# Editing a minibinder against cerato-platanin

This site on cerato-platanin posed a mixed chemical problem: its loops and strands set hydrophobic side chains beside acidic groups and exposed backbone. A binder had to cover the former without leaving the latter short of water or hydrogen-bond partners. All structures and outcomes here were computed, and none was measured in an assay.

Target: MKFISLLNSLALATATLAVDVAWDSAYDNPNGALTTVACSTGANGLITRFNFQKFSDIPSFPFIGGAPNILGFDSPACGACWEISYTNETGITKTVHFTGIDVGGTNFVTGQGALNQLTNGRAVELGIAPVTATAVGASACGLPA

Starting binder: QPPRSPEEEDAELRWLERKLRAHENNDNGPTASPGASEMYRALFPEFRARYAELRARKARRQQ

The 63-residue binder laid its first helix against target Val37, Ala38 and Phe73, and its second against target Val103. The connecting loop ran along target Trp23 to Ala26. Each mutant carried edits to the best binder so far, called the reference, and was compared with it.

1. Glu8→Met/Ala32→Tyr was expected to come out about level with the reference if tested. In the first helix, Met8 settled against target Gly42 and Phe73, which glutamate had only grazed. In the loop, Tyr32 met target Asp24 as alanine had, while binder Thr31 lost its hydrogen bond to that residue. The added hydrophobic surface brought no clear gain, and neither edit was kept.

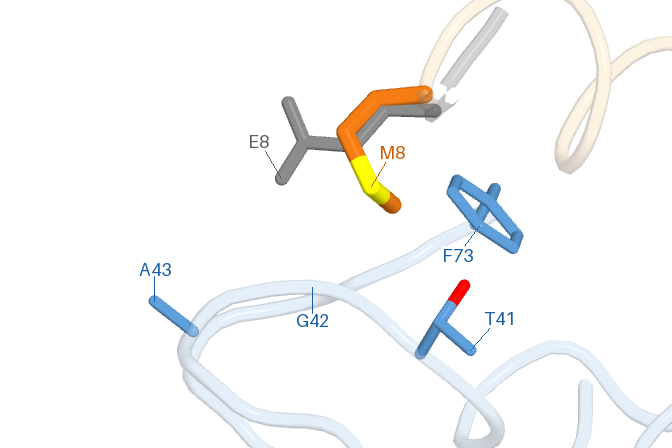
Glu8→Met near target Gly42 and Phe73, with the old side chain gray, the new one orange and target residues blue. Here and below, any dashes link polar atoms that lie close in one sampled model; only those that persist from model to model count as bonds in the text.

2. Edited by Ala11→Tyr/Tyr40→Met, the binder was predicted to bind far less strongly. Tyr11 kept the first helix's contact with target Phe73 and added Thr41. In the second helix, Met40 still touched target Val103 but lost tyrosine's hydrogen bond to its backbone and the packing against Gly104 and Val109. Those losses probably outweighed the gain.

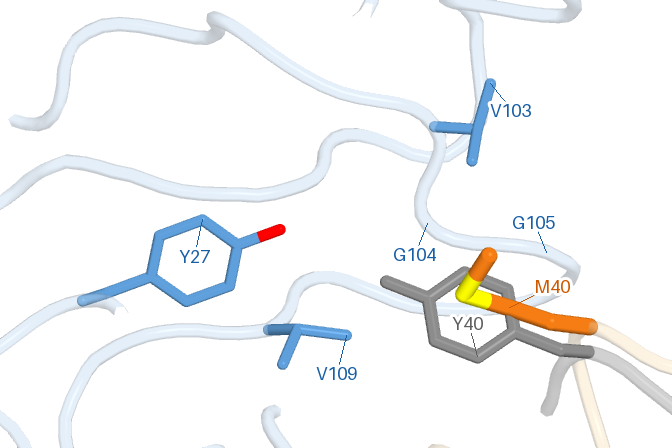
Tyr40→Met among target Tyr27, Val103, Gly104 and Val109.

3. When Glu8→Lys/Tyr40→His was introduced, predicted binding declined. His40 gave up tyrosine's contacts and merely brushed target Asp24. Lys8 made little contact, and binder Arg4 lost its hold on target Phe73 and its salt bridge to Asp74. Either the shorter ring or the added positive charge near binder Arg4 could have been responsible.

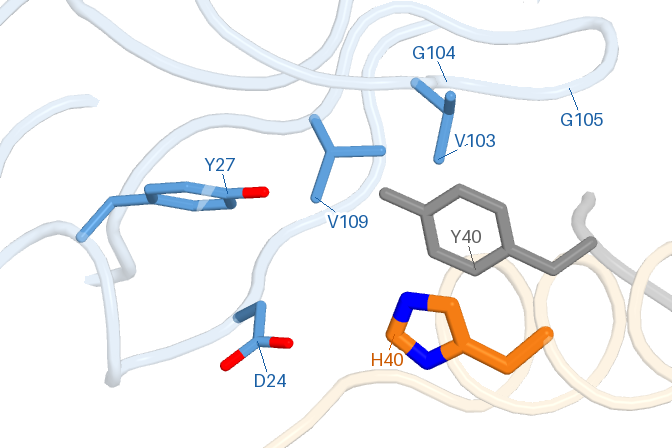
Tyr40→His with target Asp24, Val103 and Val109.

4. Introducing Trp15→Phe/Met39→Leu increased the binder's computed affinity. In the first helix, Phe15 retained target Val37, Ala38 and Phe73, shedding contacts with Gly72 and Val103 and a hydrogen bond to Asp102. In the second, Leu39 kept only target Asn107. Meanwhile, binder Leu43 reached target Val103, and binder Tyr40 traded some packing for a hydrogen bond to target Asp24. The more compact side chains may have let their neighbours settle better. This mutant became the reference.

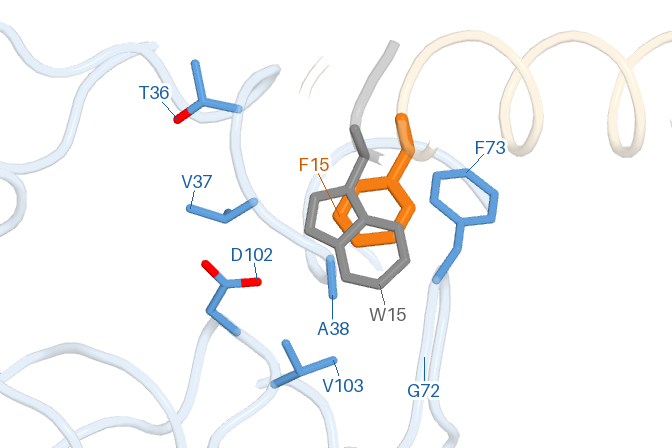
Trp15→Phe beside target Val37, Ala38, Phe73 and Asp102.

5. If tested, Ala36→Gly/Leu39→Tyr was expected to fall behind the reference. Tyr39 reached beyond target Asn107 to Ala22 and Ile128, but Gly36 lost alanine's light contacts, and binder Thr31 loosened its grip on target Asp24 to Ala26. Glycine tends to destabilize helices, so it may have cost the second helix more than the new ring supplied.

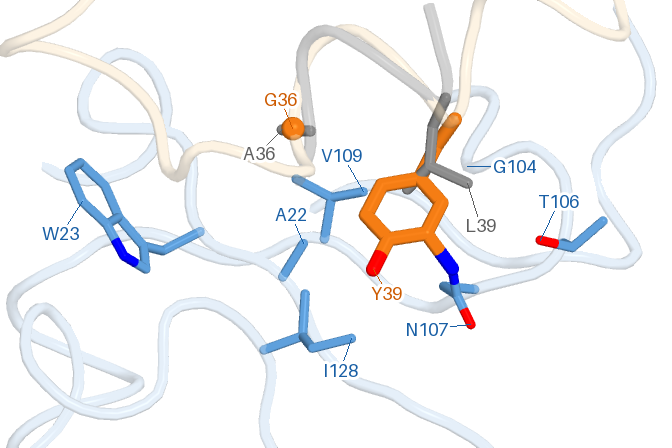
Ala36→Gly/Leu39→Tyr near target Ala22, Asn107, Val109 and Ile128.

6. With Glu8→Asp/Gly29→Pro, the binder was predicted to bind more strongly. The contacts did not explain this: Asp8 only skimmed target Gly42 and Phe73, and binder position 29 had no lasting contact before or after. Proline restricts backbone motion and may have helped shape the loop for binding, although its effect was not isolated. Both edits passed into the reference.

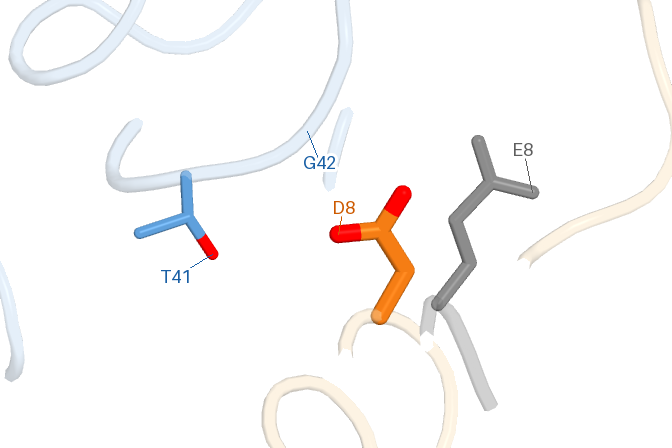
Glu8→Asp near target Thr41 and Gly42.

7. When Gln1→Glu/Phe47→Ile entered the reference, modelled binding weakened. Phe47 had rested against target Val103 from the second helix, whereas Ile47 found no steady partner. At the binder's tip, Glu1 lost only faint contacts with target Asn44 and Pro76, so the missing ring seemed the likelier cause.

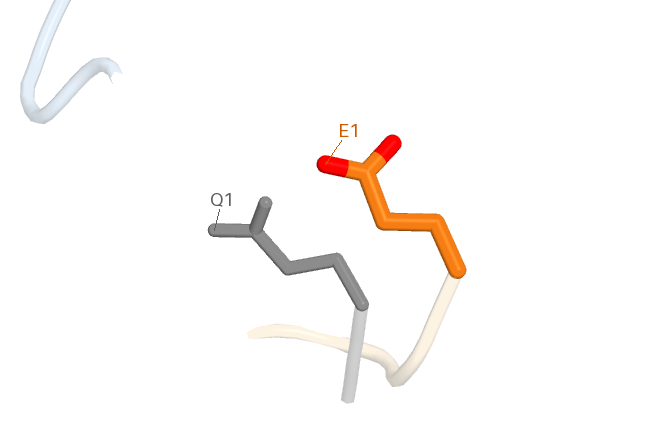
Gln1→Glu, with the old binder laid onto the new pose and no target residue near enough to draw.

8. Introducing Phe15→Leu/Ala32→Thr lowered predicted affinity. Leu15 kept the ring's partners and added target Thr36, while Thr32 still met target Asp24. Binder Thr31 lost contacts with target Asp24 and Ala26, but mutant 1 had tolerated that loss. The contacts thus gave no clear answer, though a flat ring may fit this patch better than a branched chain.

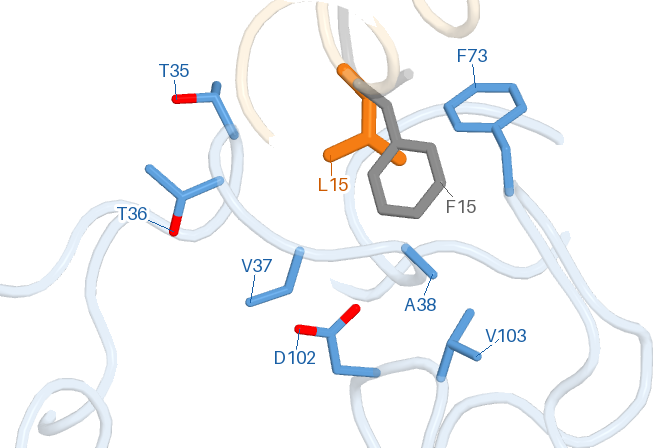
Phe15→Leu among target Thr36, Val37, Ala38 and Phe73.

9. Phe15→Asn/Glu46→Tyr was expected to finish far behind the reference in a test. Asn15 hydrogen-bonded to target Ser40 and the Val37 backbone, but no longer packed against Val37 or Ala38. Binder position 46, in the second helix, scarcely reached target Leu71 either way. Polar groups must shed water to bond, so the new hydrogen bonds probably could not repay the lost hydrophobic burial.

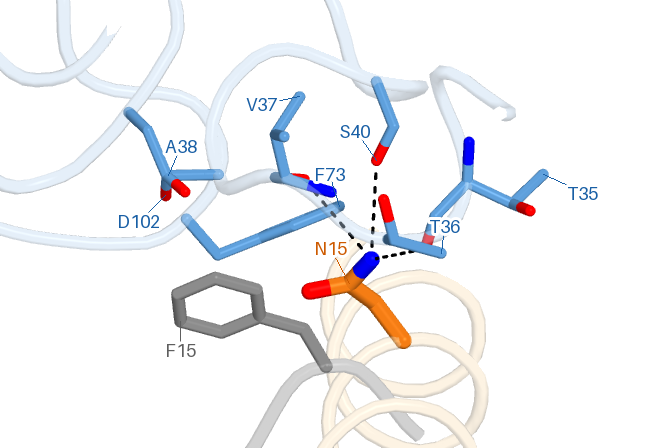
Phe15→Asn with target Val37, Ala38, Ser40 and Phe73.

10. Edited by Lys19→Leu/Ser33→Phe, the binder was predicted to hold the target far more weakly. Leu19 lost the first helix's salt bridge to target Asp102. In the loop, Ser33 had bonded to the target Trp23 backbone through both its own backbone and its hydroxyl; Phe33 lay against target Ile128 instead. The pose shifted and binder Thr31 lost hydrogen bonds too, suggesting that the loop could not accommodate a ring here.

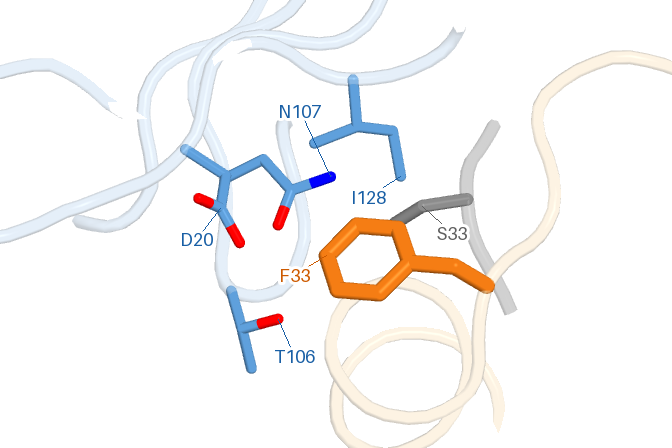
Ser33→Phe near target Asp20, Asn107 and Ile128, with the old binder laid onto the new pose.

11. When Arg18→His/Ser33→Asn was introduced, computed binding declined. In the first helix, His18 still touched target Thr36 but lacked arginine's hydrogen bond to the Thr35 backbone. Asn33 likewise stayed against target Trp23 without serine's hydrogen bonds. Polarity alone apparently could not replace the reach and geometry of the original side chains.

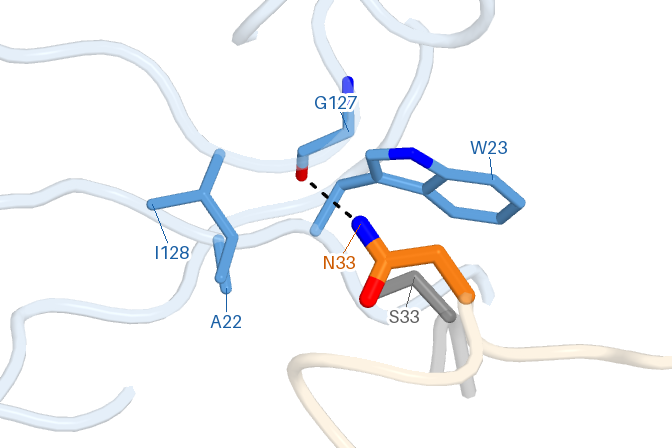
Ser33→Asn beside target Ala22, Trp23, Gly127 and Ile128.

12. Introducing Arg4→Ile/Lys19→Glu sharply decreased predicted affinity. In the binder's opening loop, Ile4 lost arginine's contacts with target Phe73 and its salt bridge to Asp74. Glu19 replaced another salt bridge with a like charge near target Asp102, and the pose shifted. Lost attraction and added repulsion plausibly both contributed.

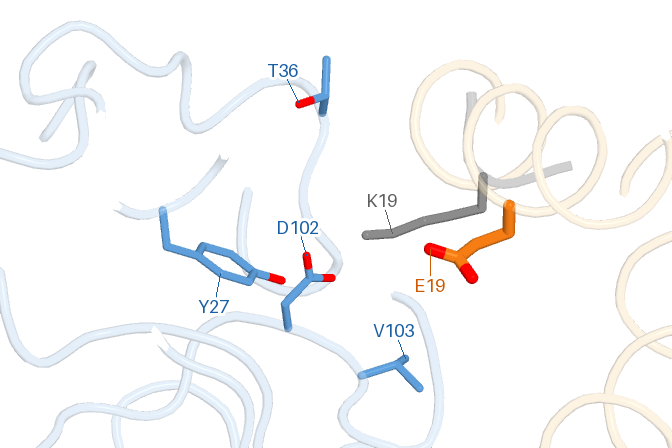
Lys19→Glu near target Tyr27, Asp102 and Val103.

13. If tested, Glu12→Tyr/Thr31→His was expected to trail the reference by a wide margin. Tyr12 met target Phe73 from the first helix, as glutamate had. His31 preserved the loop's backbone bonds to target Ser25 but lost threonine's hydrogen bond to Asp24 and contact with Ala26. The salt bridge from binder Arg4 to target Asp74 also disappeared, so the cost may have been spread across the interface.

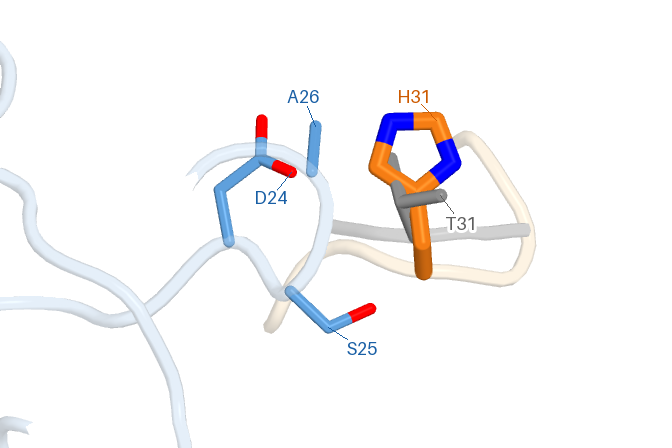
Thr31→His alongside target Asp24, Ser25 and Ala26.

14. With Lys19→Phe/Ala22→Arg, the binder was predicted to bind more tightly. Phe19 exchanged the salt bridge to target Asp102 for packing against Val103. Farther along the first helix, Arg22 lightly touched target Ala26, where alanine had made no steady contact. A ring may reach hydrophobic surface that Leu19 missed in mutant 10, while arginine may have made up the lost positive charge. Both edits joined the reference.

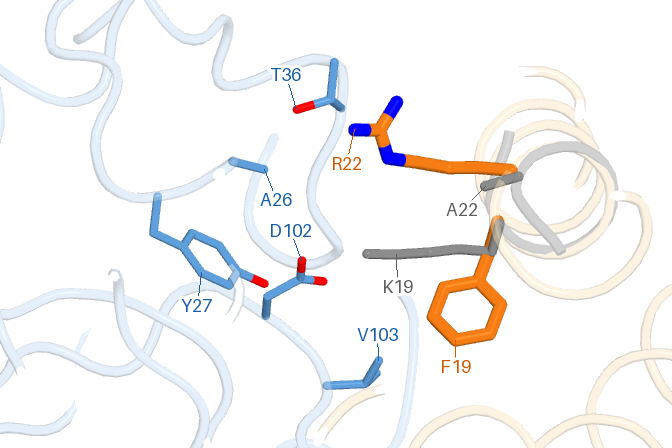
Lys19→Phe/Ala22→Arg with target Ala26, Asp102 and Val103.

15. When Pro30→Ser/Phe47→His was introduced, modelled binding fell steeply. His47 only grazed target Val103, which phenylalanine had covered. Ser30 gained faint contacts with target Trp23 and Ser25, while binder Thr31 lost its hydrogen bond to target Asp24. A more polar ring and a more flexible loop were both plausible causes.

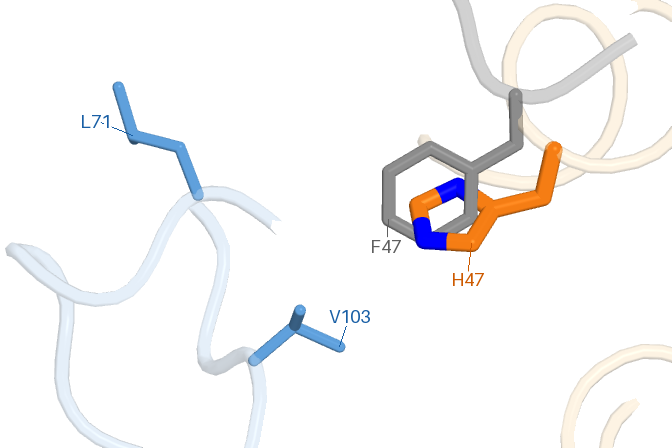
Phe47→His near target Leu71 and Val103.

16. Introducing Glu12→His/Phe15→Ile greatly reduced computed affinity. Both original residues had lain against target Phe73, and the ring had also covered Val37 and Ala38. The mutant could not be placed reliably on the target, so damage to this patch remained an inference. The reference stood.

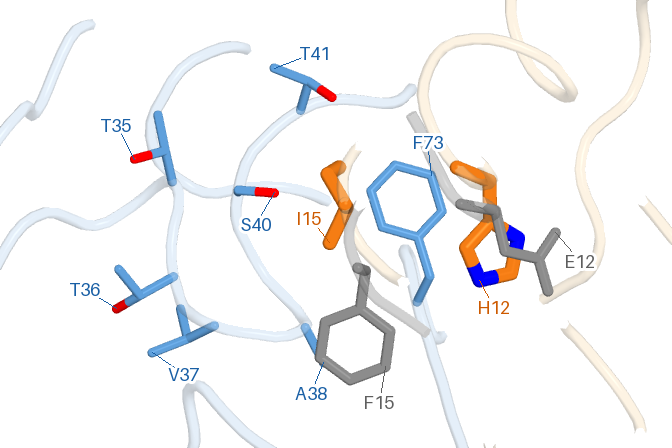
Glu12→His/Phe15→Ile laid onto the earlier design's pose, near target Val37, Ala38 and Phe73.

The best design overall was mutant 14, which carried Glu8→Asp/Trp15→Phe/Lys19→Phe/Ala22→Arg/Gly29→Pro/Met39→Leu. It was predicted to bind far better than the starting binder, and its interface was modelled with confidence.

Final binder: QPPRSPEDEDAELRFLERFLRRHENNDNPPTASPGASELYRALFPEFRARYAELRARKARRQQ

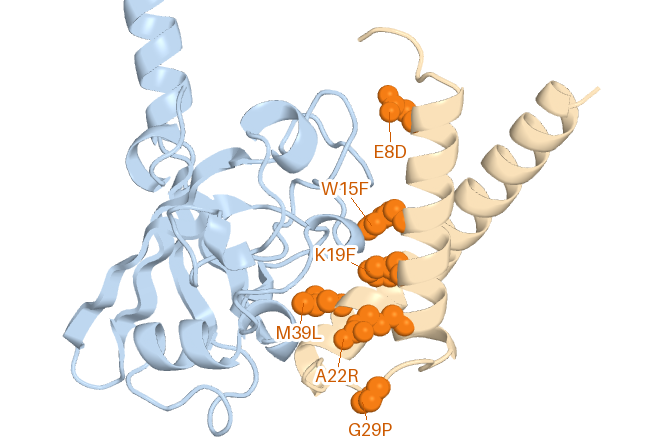
The final complex, with the target pale blue, the binder pale orange and side chains that differ from the start as orange spheres.

Because edits came in pairs, preferences at single positions remained inferences. The predictions favored phenylalanine over the target's hydrophobic patches: binder Phe15 against target Val37, Ala38 and Phe73, and binder Phe19 and Phe47, assisted by Leu43, around target Val103. They also favored keeping precisely placed polar groups: binder Arg4 for target Asp74, binder Thr31 and Tyr40 for target Asp24, and the small loop residues Thr31 and Ser33 for the target backbone at Ser25 and Trp23.

The predictions argued against aliphatic or polar replacements for binder Phe15 and Phe47, larger residues at 31 and 33, methionine or histidine at 40, and a negative charge facing target Asp102. Overall, they favored a binder with aromatic rings on its helices and a closely fitted, hydrogen-bonded loop between them.